Side-chain swaps in a minibinder against a peptidase M60 domain-containing protein

The starting design was an 88-residue helical minibinder, set against a peptidase M60 domain-containing protein from Sphingobacteriaceae.

Target sequence: MTANNSWPKLTTYFQKNIADRNFNLGDNDLKMIMFHQLWLGFGDDFYIKLSKTTRENRPAVSTDAEKMRYFMLSACQIAQKDLSDFFRKWGFKVDESVYTAIADLNLPAPMQDLTTLRD

Starting binder sequence: MEEIKKFIEEKGLDDVKKKLKELGKEGIDADELWEIVIALLDKVEKTEKDPEKIKERFALILYLAMIAAMKRFGGLSAEEVKKILEKL

This is the structural model for those sequences.
């Protein structure tokens, strides 16, 4: 995937206080960076596994809240990492019960701050 | 779906990219993208031996899998997917 000029958008977004961030309100170039950082951090298998798992599970998620809950939990399970800090830094505005459910997975934090990954 | 799988099995990467651009214009959903990802992965595993060609095909596979996730979970519209696929 060819690098694009979206990296300045990441810098600007992360200069906001976390409370002022809202991932769902970001433009698509900014949102794509979040998904790309998961690829940089967890490698080639991440989205292949997510695609296969989602197709097999056929989750009955229709609202943005339901989709975000499914994605956040699935990402942690696939990566085998507690990604709570990553999602909070990105401004995932979800019910706190989602973060509690992530904590209940009892997974280790990632070894690096994925929000700093760039290519 | 069976037609797209057979097309992927029989055609080279440039033809597959061209087909993806056409499907983007018609409106492709995340499930269809995932089926294409699976078909491409299966082809690479079964038929491709050249390391450089494996890398090219795998790059497309990963990109499509990420776009499908973004469409399903990130709110990407069909028009936005069309624009992304036009750049292949």
């Amino acid at each position: 995937m060819t690098a694009n000029n979206s990296w300045p958008k990441l810098t600007t977004y992360f200069q906001k206080n976390i409370a002022d961030r809202n991932f769902n309100l970001g433009d698509n170039d900014l949102k794509m960076i979040m998904f790309h950082q998961l690829w940089l951090g967890f490698g080639d298998d991440f989205y292949i596994k997510l695609s296969k798992t989602t197709r097999e599970n056929r989750p009955a998620v229709s609202t943005d809240a339901e989709k975000m809950r499914y994605f956040m939990l699935s990402a942690c399970q696939i990566a085998q990492k507690d990604l709570s800090d990553f999602f909070r830094k990105w401004g995932f505005k979800v019910d706190e019960s989602v973060y509690t459910a992530i904590a209940d997975l009892n997974l280790p934090a990632p070894m690096q701050d994925l929000t700093t990954l760039r290519d | 779906m069976e037609e797209i799988k057979k097309f992927i099995e029989e055609k080279g990467l440039d033809d597959v990219k061209k087909k993806l651009k056409e499907l983007g214009k018609e409106g492709i959903d995340a499930d269809e993208l995932w089926e294409i990802v699976i078909a491409l992965l299966d082809k690479v595993e079964k038929t491709e031996k050249d390391p450089e060609k494996i890398k090219e095909r795998f790059a497309l596979i990963l990109y499509l899998a990420m776009i499908a996730a973004m469409k399903r979970f990130g709110g990407l519209s069909a028009e936005e997917v069309k624009k992304i696929l036009e750049k292949l």

All structures and binding effects described here came from computation rather than measurement.

On binder helix 3, W34, E35, I38 and L41 lay along target I48, S51, K52, T54 and R55. On helix 4, L62, M66, A69 and M70 covered a largely hydrophobic patch around target M32, F35, W39 and Y47, while binder F73 reached target Y70 and F71. From helix 5, E80 hydrogen-bonded to target N28. Every swap below was made in the binder.

1. Carrying E35D and L41Y, the predicted complex appeared far more stable than that of the starting design. On helix 3, the shorter D35 kept the salt bridge to target R55 but no longer packed against it, and Y41 rested on target I48 as leucine had. Binder R72 gained a hydrogen bond to the backbone of target V61 and approached the similarly charged target K67. Tyrosine may have offered a broader packing surface, but neither swap was tested alone. Both were carried forward.

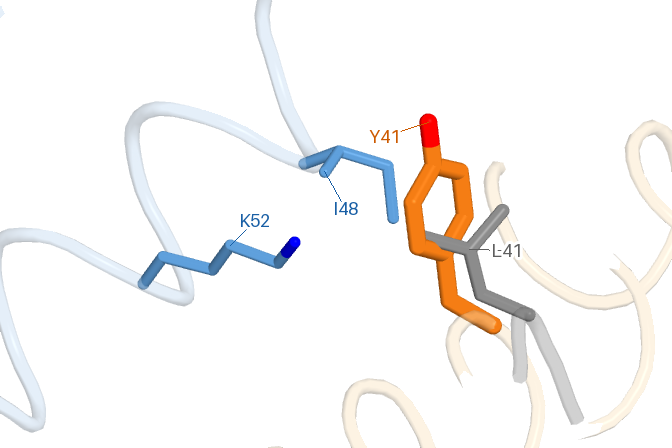
L41Y is shown with the old side chain in gray, the new one in orange, and target I48 and K52 in blue. Only one of the repeated predictions is pictured each time, with dashes for its possible hydrogen bonds; only those that persist from model to model count as bonds in the text.

2. For A69L, predicted binding showed a loss relative to the best design so far. Alanine on helix 4 had touched target F35 and Y47. Leucine also reached target L50, but binder A65 lost contact with target Y47. The added bulk may have kept the helix from seating closely, and alanine was retained.

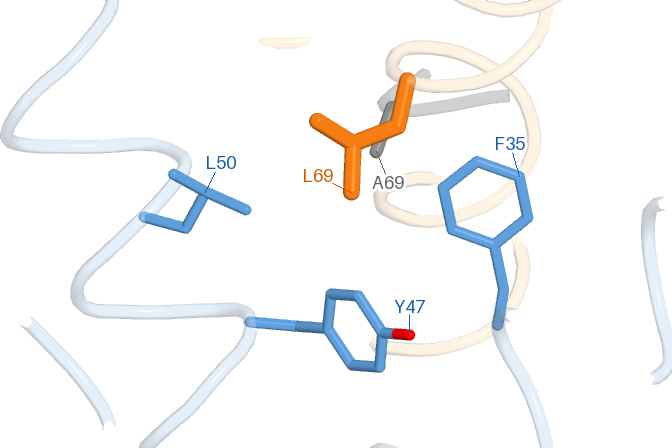
A69L is shown beside target F35, Y47 and L50.

3. The modeled complex suggested that W34F greatly tightened binding versus the best design so far. Tryptophan on helix 3 had lain against target S51, T54 and R55 and hydrogen-bonded to S51. Phenylalanine kept the packing without that bond, and binder D35 now packed against target R55, although helix 4 lost some contact with target H36 and Y47. The smaller, wholly nonpolar ring probably fitted this surface better. This mutant became the best design so far.

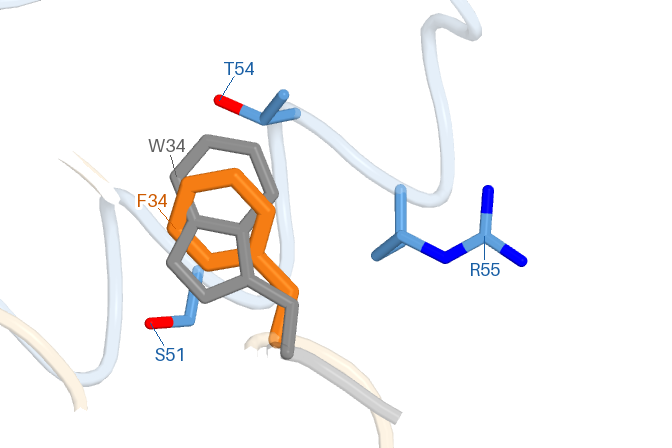
W34F is shown against target S51, T54 and R55.

4. Predicted affinity for M66H, M70I and F73W together was severely compromised relative to the best design so far. Along helix 4, H66 touched target W39 in place of M32, I70 no longer reached target N28, and W73 added target T54. Binder R72 lost its bond to target V61. A polar ring in the hydrophobic patch, a shorter reach or extra bulk could each have contributed. None of these swaps was kept.

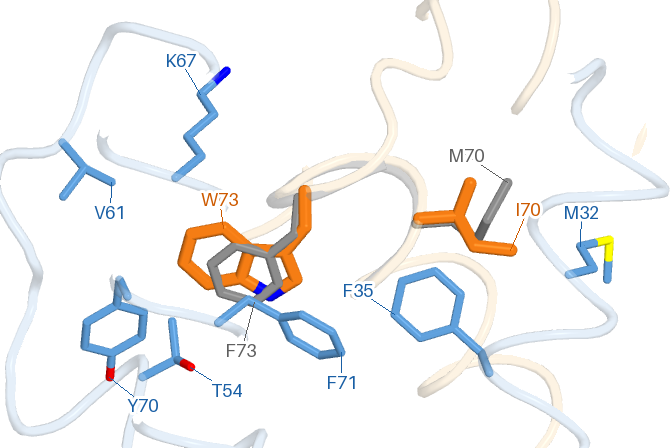
F73W and M70I are shown among target M32, F35, T54, K67, Y70 and F71.

5. The E80D mutant, built from the best design so far, was predicted to be neither clearly stronger nor weaker. Both acids hydrogen-bonded from helix 5 to target N28, so this contact apparently tolerated a shorter side chain. Glutamate stayed.

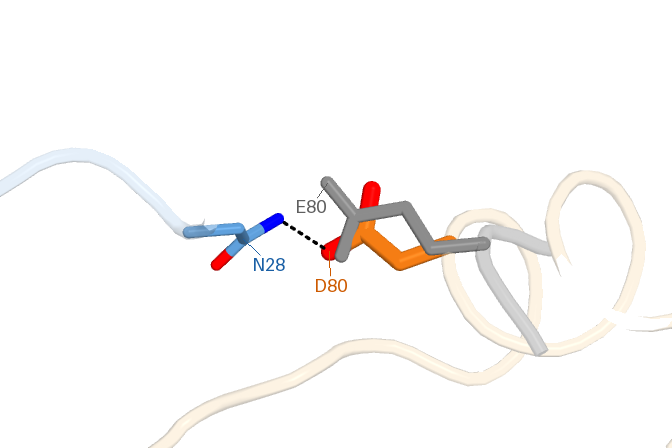
E80D is shown next to target N28.

6. Carrying I38M, the modeled complex appeared less stable than with the best design so far. Methionine on helix 3 met target S51, K52 and R55, just as isoleucine had, but the salt bridge from binder D42 to target K52 disappeared. Branched isoleucine may have supported this region better than flexible methionine, which gives up more freedom on binding. The swap was dropped.

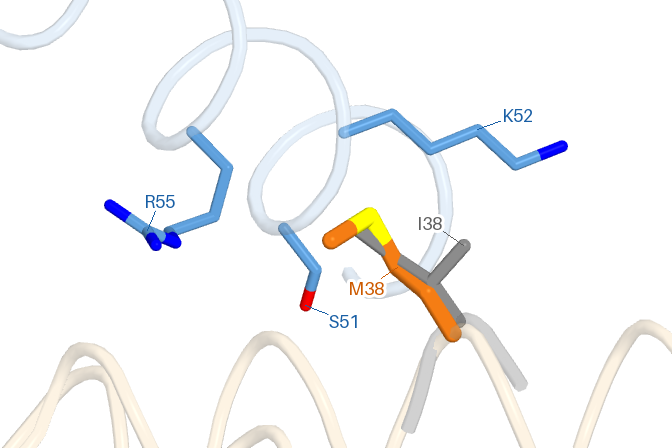
I38M is shown with target S51, K52 and R55.

7. For D31M, computed binding showed a loss against the best design so far. Aspartate on helix 3 had formed a salt bridge with target R55. Methionine touched target T54 and R55 but could not pair with the charge. Binder F34 also lost contact with target R55, and binder D42 lost its bridge to target K52. Nonpolar contact seemed a poor substitute for an acid beside this basic stretch, and D31 stayed.

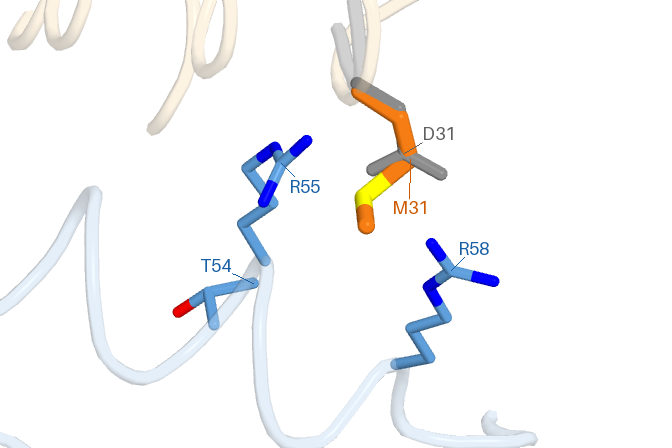
D31M is shown near target T54, R55 and R58.

8. The modeled complex suggested that R72M left binding about level with the best design so far. Arginine on helix 4 had hydrogen-bonded to the backbone of target P59 and V61 while sitting near the positive target K67. Methionine leaned on target T54 instead. New packing and relief from repulsion may have offset the lost bonds. Arginine was retained.

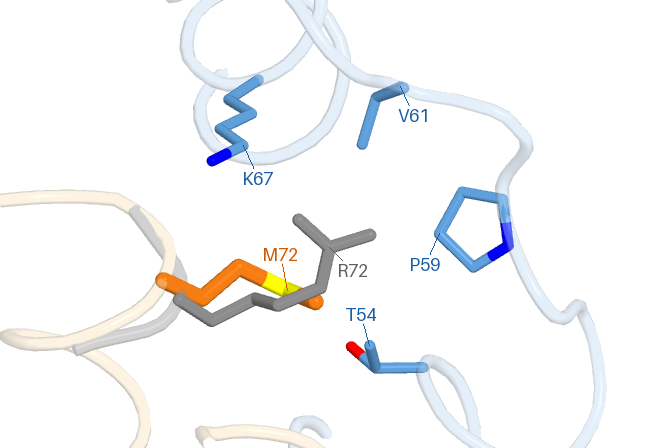
R72M is shown with target T54, P59, V61 and K67.

9. Expected affinity for F34H, F58W and L62F together fell far below that of the best design so far. H34 hydrogen-bonded to target S51 but left target T54. On helix 4, W58 made no lasting contact where phenylalanine had grazed target D44, and F62 added target I48 to W39 and D44. Contacts elsewhere were both gained and lost, including a loss of binder D35's packing on target R55. Polarity at binder position 34 or crowding along helix 4 could have been responsible, and all three swaps were discarded.

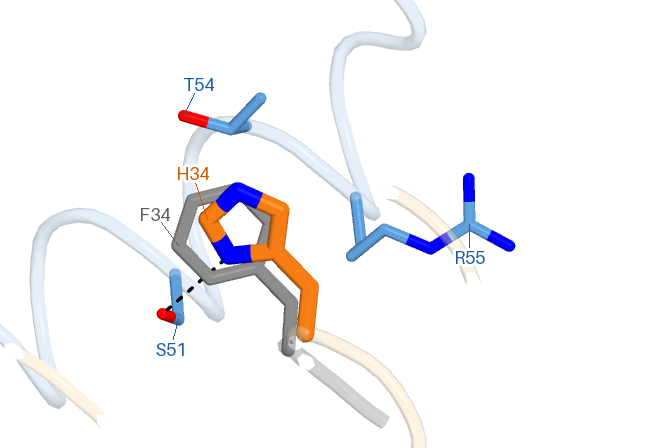
F34H is shown beside target S51, T54 and R55.

10. The mutant with E26T and G75P, built from the best design so far, was predicted to be the weaker binder. Position 26 on helix 2 had no persistent target contact either way. In the loop after helix 4, P75 pressed on target K31, which glycine had only brushed, but binder G74 lost its backbone hydrogen bond to that lysine. Binder R72 also lost its bond to target V61. Proline's restricted backbone plausibly distorted the turn, though its effect was not isolated. Neither swap was kept.

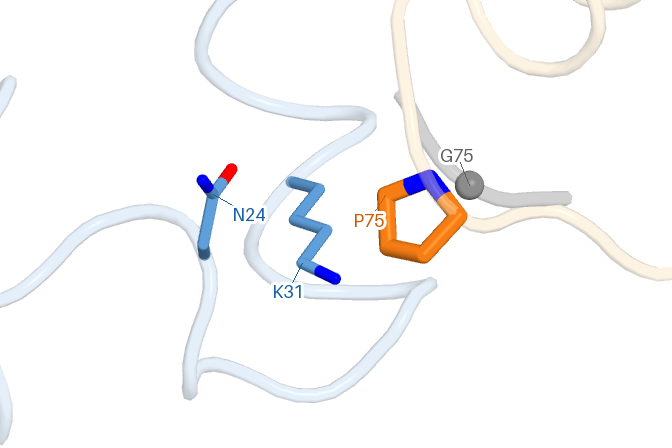
G75P is shown near target N24 and K31.

11. Carrying F34H and L62Y, the predicted complex appeared far less stable than with the best design so far. H34 hydrogen-bonded to target S51 but no longer covered target T54 or R55. Y62 kept target W39 and D44 and extended to D45 and I48. The surrounding contacts shifted as in mutant 9, suggesting a shared cause. Both mutants paired histidine at 34 with an aromatic residue at 62, however, so those effects could not be separated. This pair was set aside.

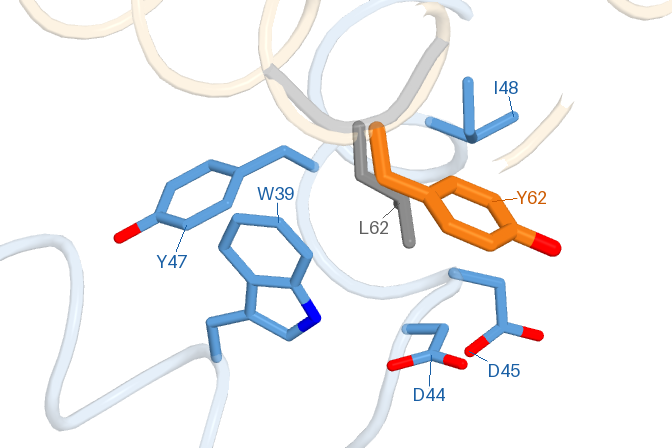
L62Y is shown among target W39, D44, D45, Y47 and I48.

12. For G74M, predicted binding showed a gain over the best design so far. At the end of helix 4, glycine had offered only a backbone hydrogen bond to target K31. Methionine preserved it and reached target F23, F35, M68 and F71. Filling this hydrophobic pocket probably outweighed the loss of binder D42's bridge to target K52 and binder R72's bond to target V61. The swap was carried forward.

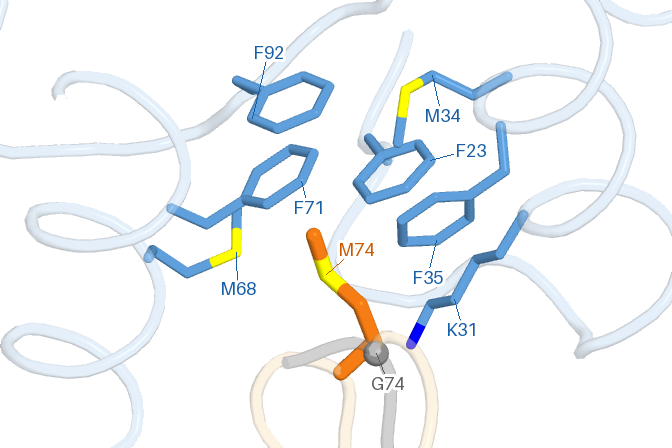
G74M is shown among target F23, K31, F35, M68, F71 and F92.

13. The modeled complex suggested that R72S did little to binding versus the best design so far. Serine gave up arginine's hydrogen bond to the backbone of target P59 and only skimmed target K67. Together with R72M, this implied that the position contributed little on balance. Arginine again stayed.

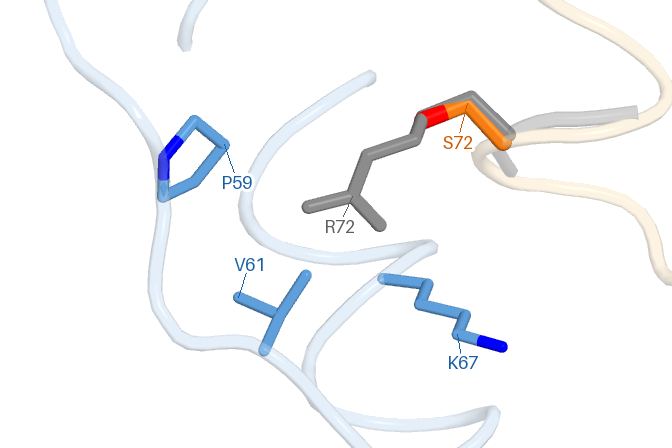
R72S is shown with target P59, V61 and K67.

14. Predicted affinity for M66E was compromised relative to the best design so far. Methionine on helix 4 had nestled among target M32, F35, W39 and Y47, and glutamate kept all but W39. Binder I67 lost target M32, while binder M74 gained target F92. Stripping water from a carboxylate in such nonpolar surroundings was probably costly. Methionine was retained.

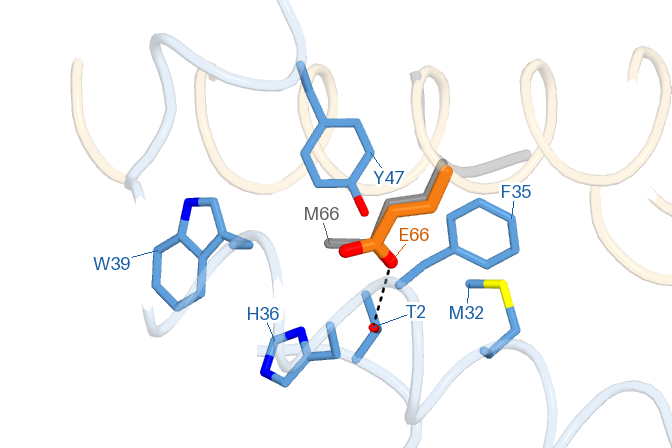
M66E is shown against target M32, F35, H36, W39 and Y47.

15. The mutant with L62I, M70E and I84Y, built from the best design so far, was predicted to be the stronger binder. I62 added target D44 to W39 and Y47, while E70 kept target N28, M32 and F35 but lost K31. On helix 5, where isoleucine had made no lasting contact, Y84 lay against target N28 and M32 and hydrogen-bonded to target D29. Binder V37, Y41 and F58 also gained packing. Tyrosine's ring and hydroxyl may have usefully widened the interface, but no swap could be credited alone. All three were adopted.

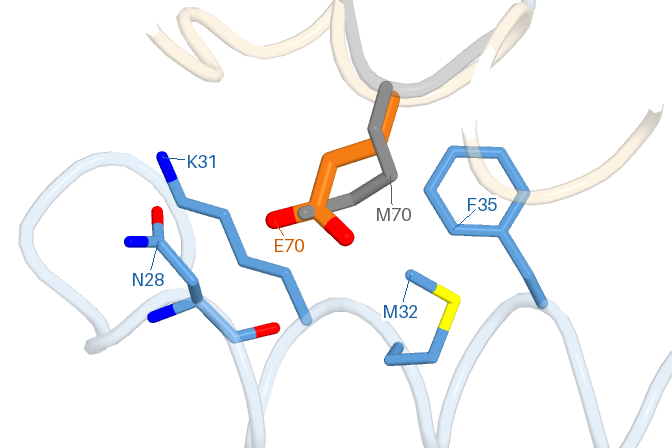
M70E is shown beside target N28, K31, M32 and F35.

16. Carrying I62V, the modeled complex appeared about as stable as with the best design so far. The shorter valine kept target W39 and D44 but lost Y47, suggesting that this last contact was dispensable. Isoleucine stayed.

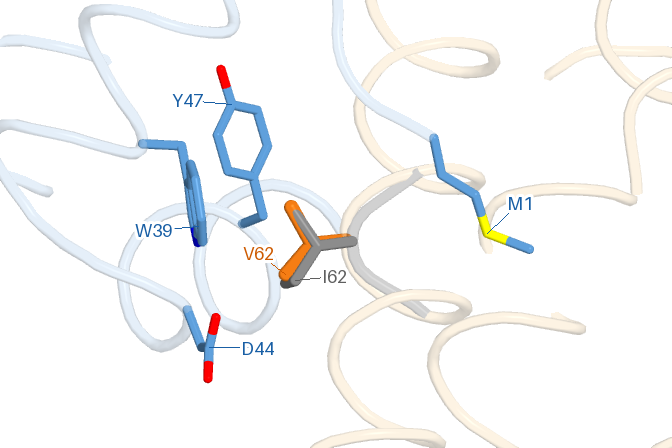
I62V is shown with target W39, D44 and Y47.

The best design overall was mutant 15, predicted to bind far better than the start, with a confidently modeled interface. It carried W34F, E35D, L41Y, L62I, M70E, G74M and I84Y.

Final binder sequence: MEEIKKFIEEKGLDDVKKKLKELGKEGIDADELFDIVIALYDKVEKTEKDPEKIKERFALIIYLAMIAAEKRFMGLSAEEVKKYLEKL

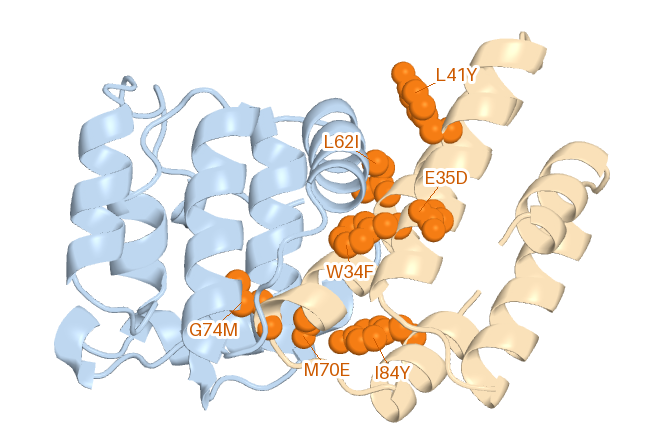
The final complex is shown with the target in pale blue, the binder in pale orange, and side chains that differ from the start as orange spheres.

On binder helix 3, the predictions favored phenylalanine at 34 and isoleucine at 38 against the target stretch from S51 to R55, with acids at 31 and 35 pairing with target R55. On helix 4, they favored nonpolar side chains sized to the target's aromatic surface: a branched aliphatic residue at 62, methionine at 66, alanine at 69 and a pocket-filling methionine at 74, beside the original F73. Binder Y41, E70 and Y84 were favored only as parts of combinations. Position 72 was permissive, and either acid served at 80.

The predictions argued against removing the charge at 31, placing methionine at 38, burying an acid at 66 or enlarging 69. With less certainty, because the swaps came in groups, they also disfavored histidine at 34 or 66, aromatic residues at 62, tryptophan at 73 and proline at 75, beside the backbone hydrogen bond to target K31.